The target is a bacterial protein containing a DUF1667 domain, and the binder is a nanobody.

Target sequence: MQLVCIVCPNGCRLDVTREGEGVKVEGARCKRGVKFAEEETIRPMRTVTSSVKTTVKGWRVVPVRTDGEIPKDKIFHLMSLLKDVTVTTPLPIGSVVAENVFGSGVNVVTTADMEEENE

Starting nanobody: EVQLVESGGGLVRAGGSLRLSCAASLRSPNFVIISMGWFRQDPGKEREFVAAIGLGSGATSYPDSVKGRFTISKDNARNAVYLQMNNLKPEDTAVYYCAVSQQPLDSVESARYWGQGTQVTVSS

Predicted starting complex, target first:
């Protein structure tokens, strides 16, 4: 697994390999780069952007994002959950379409204002 | 801001069948329902999850206690869900509540709005 370290401006290229419960990190110039690689490999967290279906005239889909980070290994489950979402009325930007995903306190919110485009 | 109206409860002999209905009325256009389902409760006990269905995917979920006997279905045009209960047993006696959520419905905490409940009584 290859990563680019984001802890400092150097942008070190890291080679990360799993060994048992830990990781082997090569290419790090400092301990902060090693810690970054461990956290990304073991528990990577992501903000997710996607779209959901609508029946609103003029909108086949509406763009959405998570309003926080979720574990990378939950992204597939998030996409499955979003299949249950159909927006049937114009929503203002930031409207919640899925709440508290996986008990995390993170919501999925719209990133476009459907009401302004209906003007 | 979602109103839920249950119907179809009643008294039935063990081995019999009932079909519960729940219709949702959306008063707020900004509330997006992801999942609908059913819970049940005996007096003095906590509400127990019975069935859920995802309104887009149609994916269903049941606890082992009712799997194979109960079937949840949906009618999106009517904003309704139905619970077909077959081979009823006296331990199925309870008040049955409809629920809706903006997340997967699998616990009391995941439900956002509740119906008033309908009594199901199964006699020996």
């Amino acid at each position: 697994m290859q990563l680019v370290c984001i802890v400092c401006p150097n942008g070190c290229r890291l080679d990360v390999t799993r060994e048992g419960e830990g990781v082997k990190v090569e290419g790090a110039r400092c301990k902060r780069g090693v810690k970054f690689a461990e956290e990304e490999t073991i528990r990577p967290m992501r903000t997710v952007t996607s779209s959901v279906k609508t029946t609103v005239k003029g909108w086949r889909v509406v763009p959405v994002r998570t309003d926080g980070e979720i574990p990378k290994d939950k992204i597939f489950h998030l996409m499955s959950l979003l299949k249950d979402v159909t927006v049937t009325t114009p929503l203002p930007i930031g409207s919640v379409v899925a709440e508290n995903v996986f008990g995390s306190g993170v919501n999925v919110v719209t990133t476009a204002d459907m009401e302004e485009e209906n003007e | 801001e979602v109103q839920l109206v249950e119907s179809g409860g009643g008294l039935v002999r063990a081995g019999g069948s009932l079909r519960l209905s729940c219709a949702a009325s959306l008063r707020s256009p900004n509330f997006v329902i992801i999942s609908m389902g059913w819970f049940r409760q005996d007096p003095g006990k906590e509400r127990e999850f019975v069935a859920a269905i995802g309104l887009g995917s149609g994916a269903t979920s049941y606890p082992d206690s009712v799997k194979g006997r109960f079937t949840i279905s949906k009618d999106n045009a009517r904003n309704a869900v139905y619970l077909q209960m077959n081979n009823l047993k006296p331990e199925d006696t309870a008040v049955y509540y409809c629920a809706v959520s903006q997340q997967p419905l699998d616990s009391v905490e995941s439900a956002r709005y509740w119906g008033q409940g309908t009594q199901v009584t199964v006699s020996s």

The site spans a helix bearing target Leu81, Lys83 and Asp84, strand residues including Val85 and Val97 to Glu99, and neighbouring loops. All three nanobody binding loops, CDR1 to CDR3, reach it. Numbering runs sequentially along each chain, with no antibody scheme.

Every structure and binding effect here is computed, not measured. Each variant is built on the best design so far and compared with it.

## Variant 1: Arg112

Binder Arg112, which forms a salt bridge from CDR3 to target Glu99, changes to Tyr. After this edit, the binder is predicted to bind more loosely. No reliable pose emerges, plausibly because neutral tyrosine cannot replace the charge pairing.

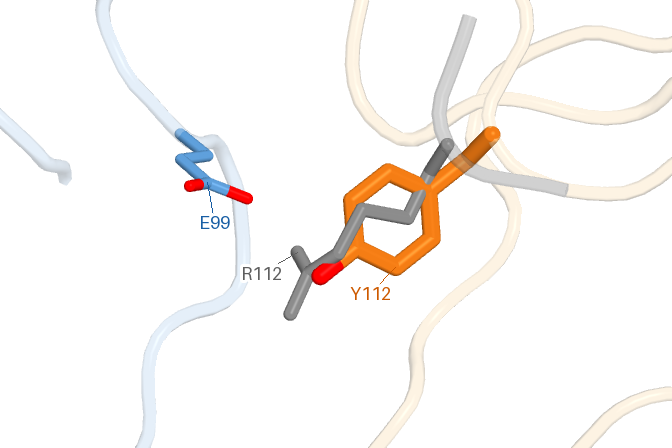
Arg112 to Tyr near target Glu99, with the old side chain gray, the new one orange and target residues blue. Throughout, dashed lines are the polar contacts of just the one model drawn; a bond that most other predictions lack is treated as absent in the text.

## Variant 2: Gly56

The edit is Gly56 to Ile in CDR2, where the binder's backbone hydrogen-bonds to target Asp84. The Ile56 form is predicted to grip the target far less tightly. Its placement is uncertain. A branched side chain may crowd this close approach or restrict a backbone shape that glycine allows.

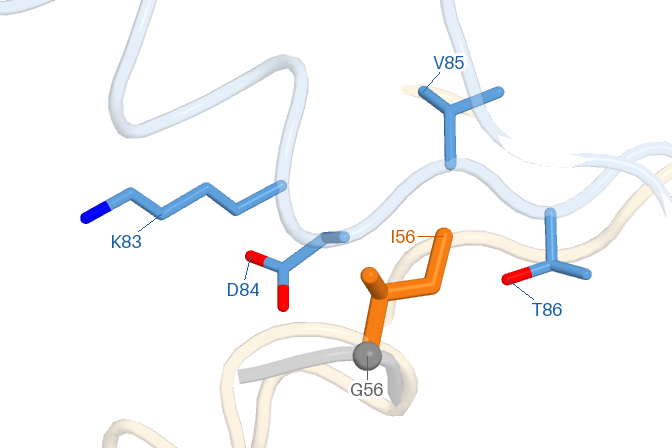
Gly56 to Ile, overlaid on the earlier pose, with target Lys83 to Thr86.

## Variant 3: Ser57

Binder Ser57, which hydrogen-bonds to target Asp84 through both backbone and side chain, becomes Thr. The predicted outcome for binding is an improvement. Threonine keeps those bonds and also packs against target Lys83 and Asp84, probably thanks to its extra methyl group. Thr57 is carried forward.

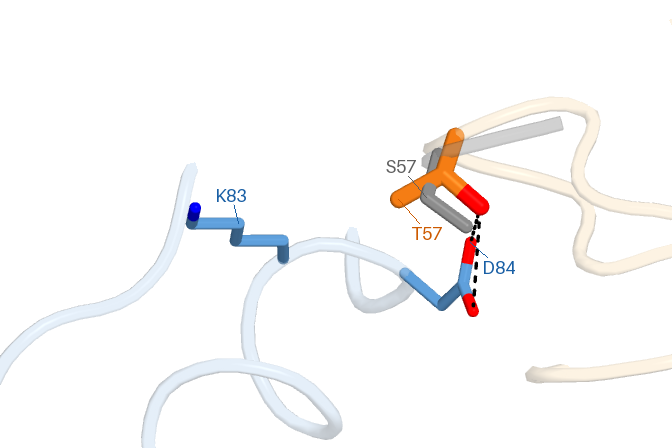
Ser57 to Thr beside target Lys83 and Asp84.

## Variant 4: Ile34 and Pro104

The edits are Ile34 to Val in CDR1 and Pro104 to Lys in CDR3. Ile34 rests against target Val85 and Ala98, and Pro104 against target Leu81. After both edits, the binder is predicted to bind more tightly.

Val34 sits against target Asp84 and Val85, while Lys104 only grazes Leu81. Binder Gly56 gains a backbone-to-backbone hydrogen bond with Asp84, Gln102 packs against Ala98, and Gln103 bonds to the backbone of Asn100. Binder Pro29 loses a hydrogen bond to Thr89. The loops may be settling more closely, though neither edit can be credited alone. Both are kept.

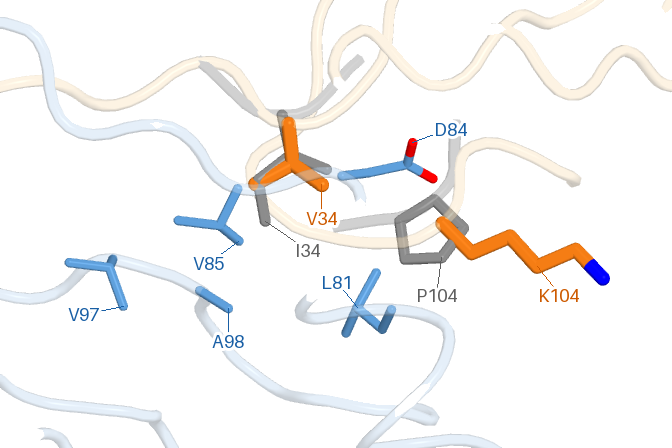
Ile34 to Val and Pro104 to Lys, with target Leu81, Asp84, Val85 and Ala98.

## Variant 5: Leu55 and Arg112

Binder Leu55, which brushes target Asp84, becomes Arg, and Arg112, paired with target Glu99, becomes Glu. This form is expected to grip far less tightly, and it has no dependable pose. Glu112 would face a like charge, so repulsion is a plausible cause, though Arg55 may contribute.

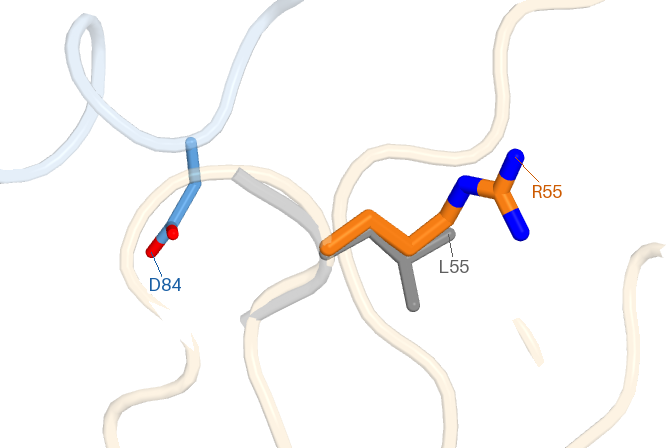
Leu55 to Arg, overlaid on the earlier pose, near target Asp84.

## Variant 6: Val32 and Arg112

Two edits are made: Val32 to Ala, where CDR1 packs against target Val97, and Arg112 to Lys, opposite target Glu99. The predicted outcome is a large decline. The complex cannot be placed with confidence. Alanine offers less hydrophobic surface, and lysine keeps the charge but lacks arginine's forked hydrogen-bonding tip. Either could matter.

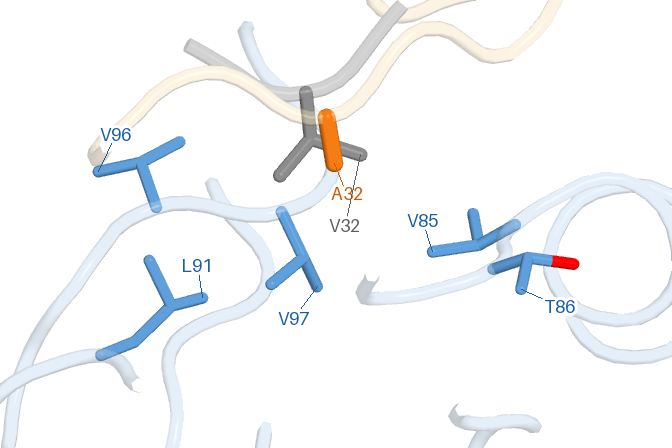
Val32 to Ala, with target Leu91, Val96 and Val97.

## Variant 7: Val34 and Thr57

Binder Val34, against target Asp84 and Val85, becomes Leu, and Thr57, against target Lys83 and Asp84, returns to Ser. After these edits, the binder is expected to bind far more loosely.

Leu34 additionally reaches target Leu81 and Ala98, while Ser57 keeps its hydrogen bonds but loses its packing. Binder Gln102 loses its packing on Ala98, Arg112 its packing on Glu99, and Gln103 its bond to Asn100. The larger leucine may gain local contacts at the cost of pushing CDR3 away.

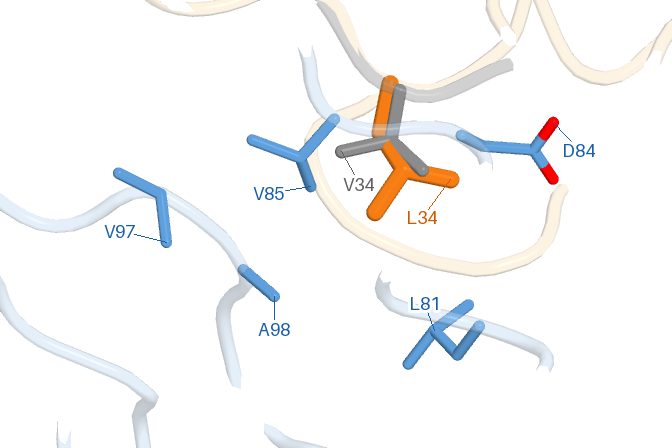
Val34 to Leu among target Leu81, Asp84, Val85 and Ala98.

## Variant 8: Leu55 and Gly56

Binder Leu55 and Gly56 both change to Val. The first skims target Asp84, and the second bonds to it through the backbone. The double-valine form is predicted to grip far less tightly. No clear pose results, consistent with position 56 having little room for a side chain.

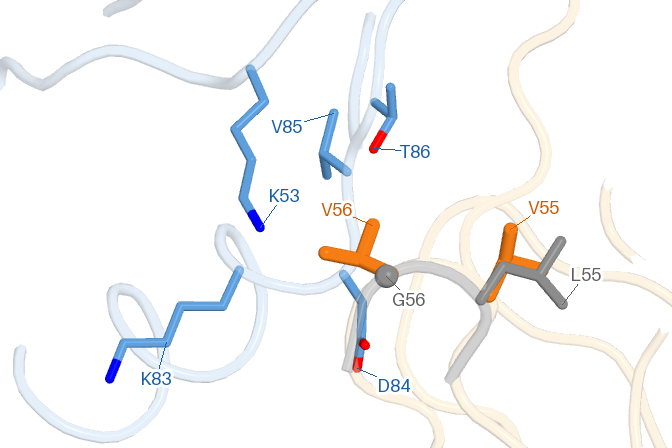
Leu55 to Val and Gly56 to Val, overlaid on the earlier pose, near target Asp84 and Val85.

## Variant 9: Val34 and Gln103

The edits are Val34 to Leu, beside target Asp84 and Val85, and Gln103 to Arg, where the binder bonds to the backbone of target Asn100. The computed outcome is a steep decline. The pose is unresolved. Leu34 again accompanies a loss, suggesting crowding, but Arg103 may share responsibility.

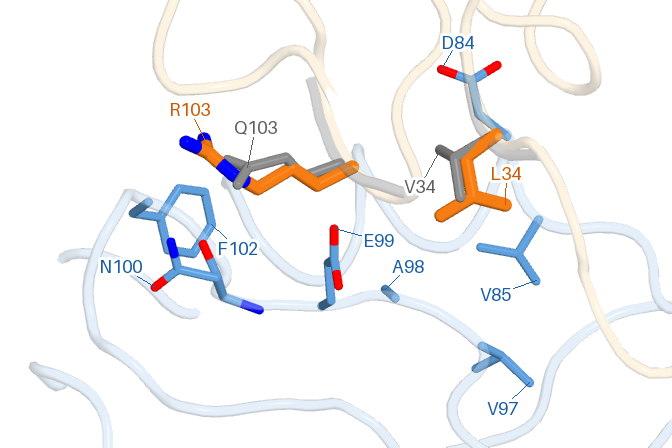
Val34 to Leu and Gln103 to Arg, overlaid on the earlier pose, with target Asp84, Val85 and Asn100.

## Variant 10: Leu55 and Thr57

Binder Leu55, at the edge of target Asp84, becomes Met, and Thr57, packed against target Lys83 and Asp84, becomes Ser. After these edits, the binder is predicted to bind about as before.

Met55 also just skims Asp84, and Ser57 retains the hydrogen bonds. Packing is lost at binder positions 34, 57 and 102, so the contacts do not explain the even result. Ser57 is tolerated here, which points toward Leu34 as the main trouble in variant 7. Neither edit is kept.

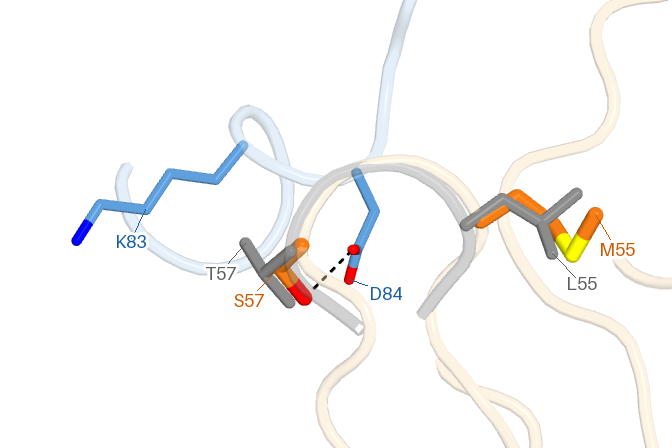
Leu55 to Met and Thr57 to Ser, with target Lys83 and Asp84.

## Variant 11: Leu55 and Gly56

Binder Leu55 and Gly56, which respectively brush and hydrogen-bond to target Asp84, both become Tyr. This form is expected to grip much less tightly. It finds no convincing pose, perhaps because aromatic rings keep the CDR2 backbone from approaching Asp84.

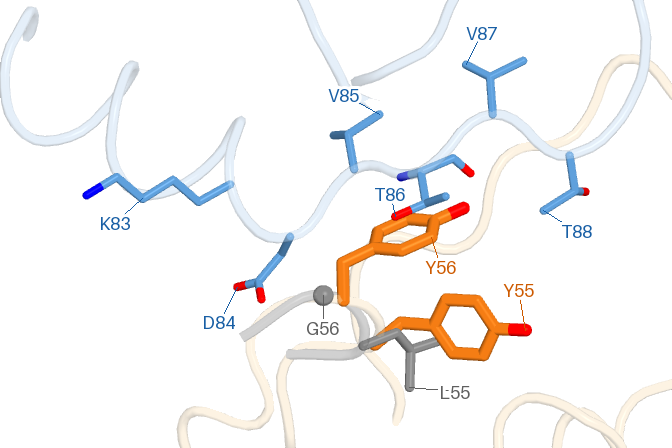
Leu55 to Tyr and Gly56 to Tyr, overlaid on the earlier pose, along target Lys83 to Thr88.

## Variant 12: Gly54 and Thr57

Binder Gly54, in slight contact with target Asp84, becomes Asn, as does Thr57, which bonds to that residue and packs against it and Lys83. The predicted outcome is a large decline, with no trustworthy pose. Asn54 may crowd the loop, or the amide of Asn57 may fit Asp84 less well than a hydroxyl.

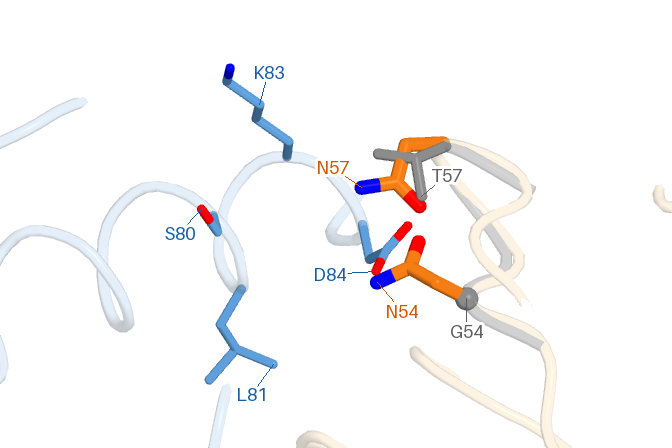
Gly54 to Asn and Thr57 to Asn, overlaid on the earlier pose, near target Lys83 and Asp84.

## Variant 13: Leu55 and Gly56

The edits are Leu55 to Tyr and Gly56 to Gln, at the binder's light touch and backbone bonds to target Asp84. After both, the binder is predicted to bind far more loosely. Its position is again uncertain. Even a flexible polar side chain seems unwelcome at 56, although Tyr55 complicates that reading.

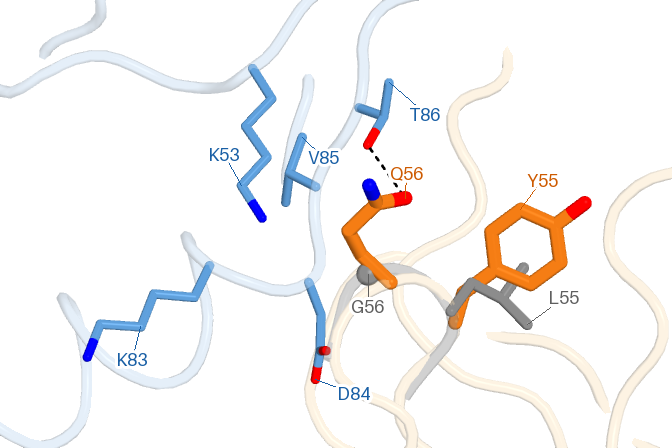
Leu55 to Tyr and Gly56 to Gln, with target Lys53 and Lys83 to Thr86.

## Variant 14: Leu55 and Ser101

Binder Leu55, grazing target Asp84, becomes Met, and Ser101, a CDR3 residue with no consistent target contact, becomes Ala. This form is predicted to grip more tightly.

Neither edited position changes its contacts. Binder Gln102 gains packing against target Val97, while Gln103 loses its bond to Asn100. Ala101 might reposition its neighbour, but the contacts give no direct explanation and neither edit is isolated. Both join the best design so far.

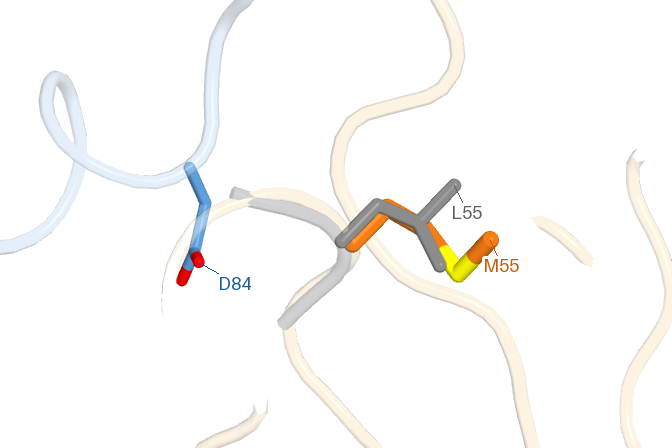
Leu55 to Met beside target Asp84.

## Variant 15: Gln102 and Arg112

The edits are Gln102 to Val and Arg112 to His. Binder Gln102 packs along target Val97 to Glu99 and hydrogen-bonds to the backbones of Val96 and Glu99, while Arg112 pairs with Glu99. The computed outcome is a sharp decline. No firm pose appears. Valine lacks glutamine's amide and histidine is mostly neutral, so both attachments probably suffer.

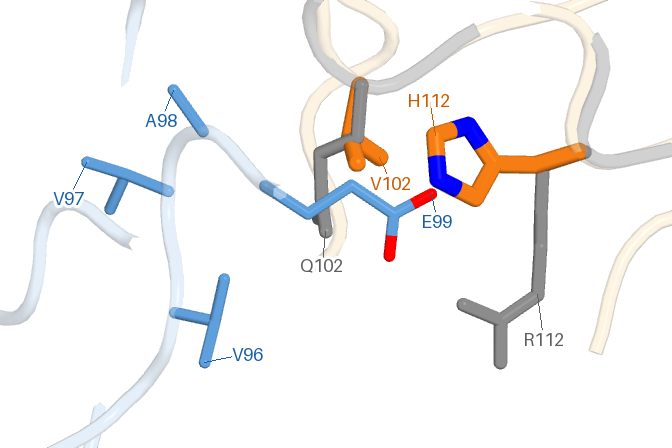
Gln102 to Val and Arg112 to His, overlaid on the earlier pose, along target Val96 to Glu99.

## Variant 16: Gln103 and Arg112

Binder Gln103, now only brushing target Leu81, Glu99 and the adjoining loop, becomes Tyr, and Arg112, the partner of Glu99, becomes Gln. After these edits, the binder is expected to bind far more loosely. The pose is indeterminate. Losing the salt bridge is a likely cause, and the bulk of Tyr103 may add to it.

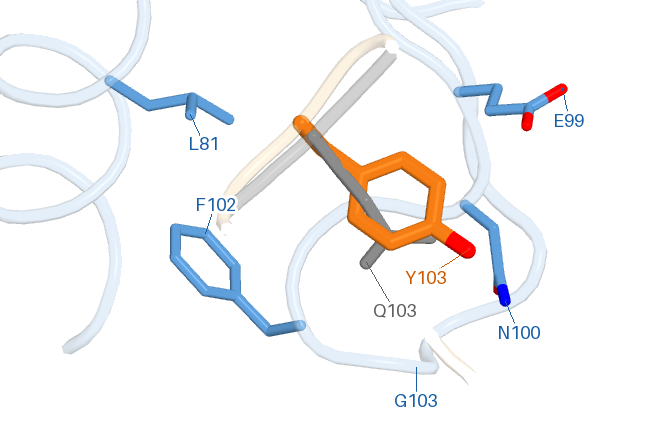
Gln103 to Tyr, overlaid on the earlier pose, near target Leu81, Glu99, Asn100 and Phe102.

## What the target wants

The best design overall is variant 14, which carries Val34, Met55, Thr57, Ala101 and Lys104. It has a confidently modelled interface and is predicted to bind far better than the start.

Final nanobody: EVQLVESGGGLVRAGGSLRLSCAASLRSPNFVIVSMGWFRQDPGKEREFVAAIGMGTGATSYPDSVKGRFTISKDNARNAVYLQMNNLKPEDTAVYYCAVAQQKLDSVESARYWGQGTQVTVSS

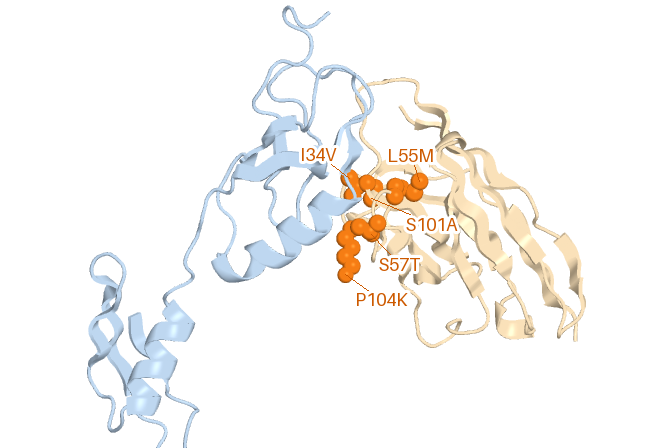
The final complex, with the target pale blue, the binder pale orange and side chains that differ from the start as orange spheres.

Around target Asp84, the predictions favor a compact CDR2, with glycine at binder position 56 and a small hydroxyl side chain at 57, preferably threonine. Position 55 accepts leucine or methionine.

In CDR1, they favor modest hydrophobic side chains, with Val34 against target Asp84 and Val85, and Val32 against Val97. Binder Asn30 also rests on target Leu91, though it is never varied.

Along target Val96 to Glu99, they favor binder Gln102 for packing and hydrogen bonds to the backbone, and Arg112 for the salt bridge. Support for Val32 and Gln102 is less direct, since each changes only alongside Arg112.

The predictions argue against adding a side chain at binder position 56 or replacing Arg112, both of which fare badly as single edits. On the weaker evidence of paired edits, they also discourage leucine at 34 and asparagine at 54 and 57.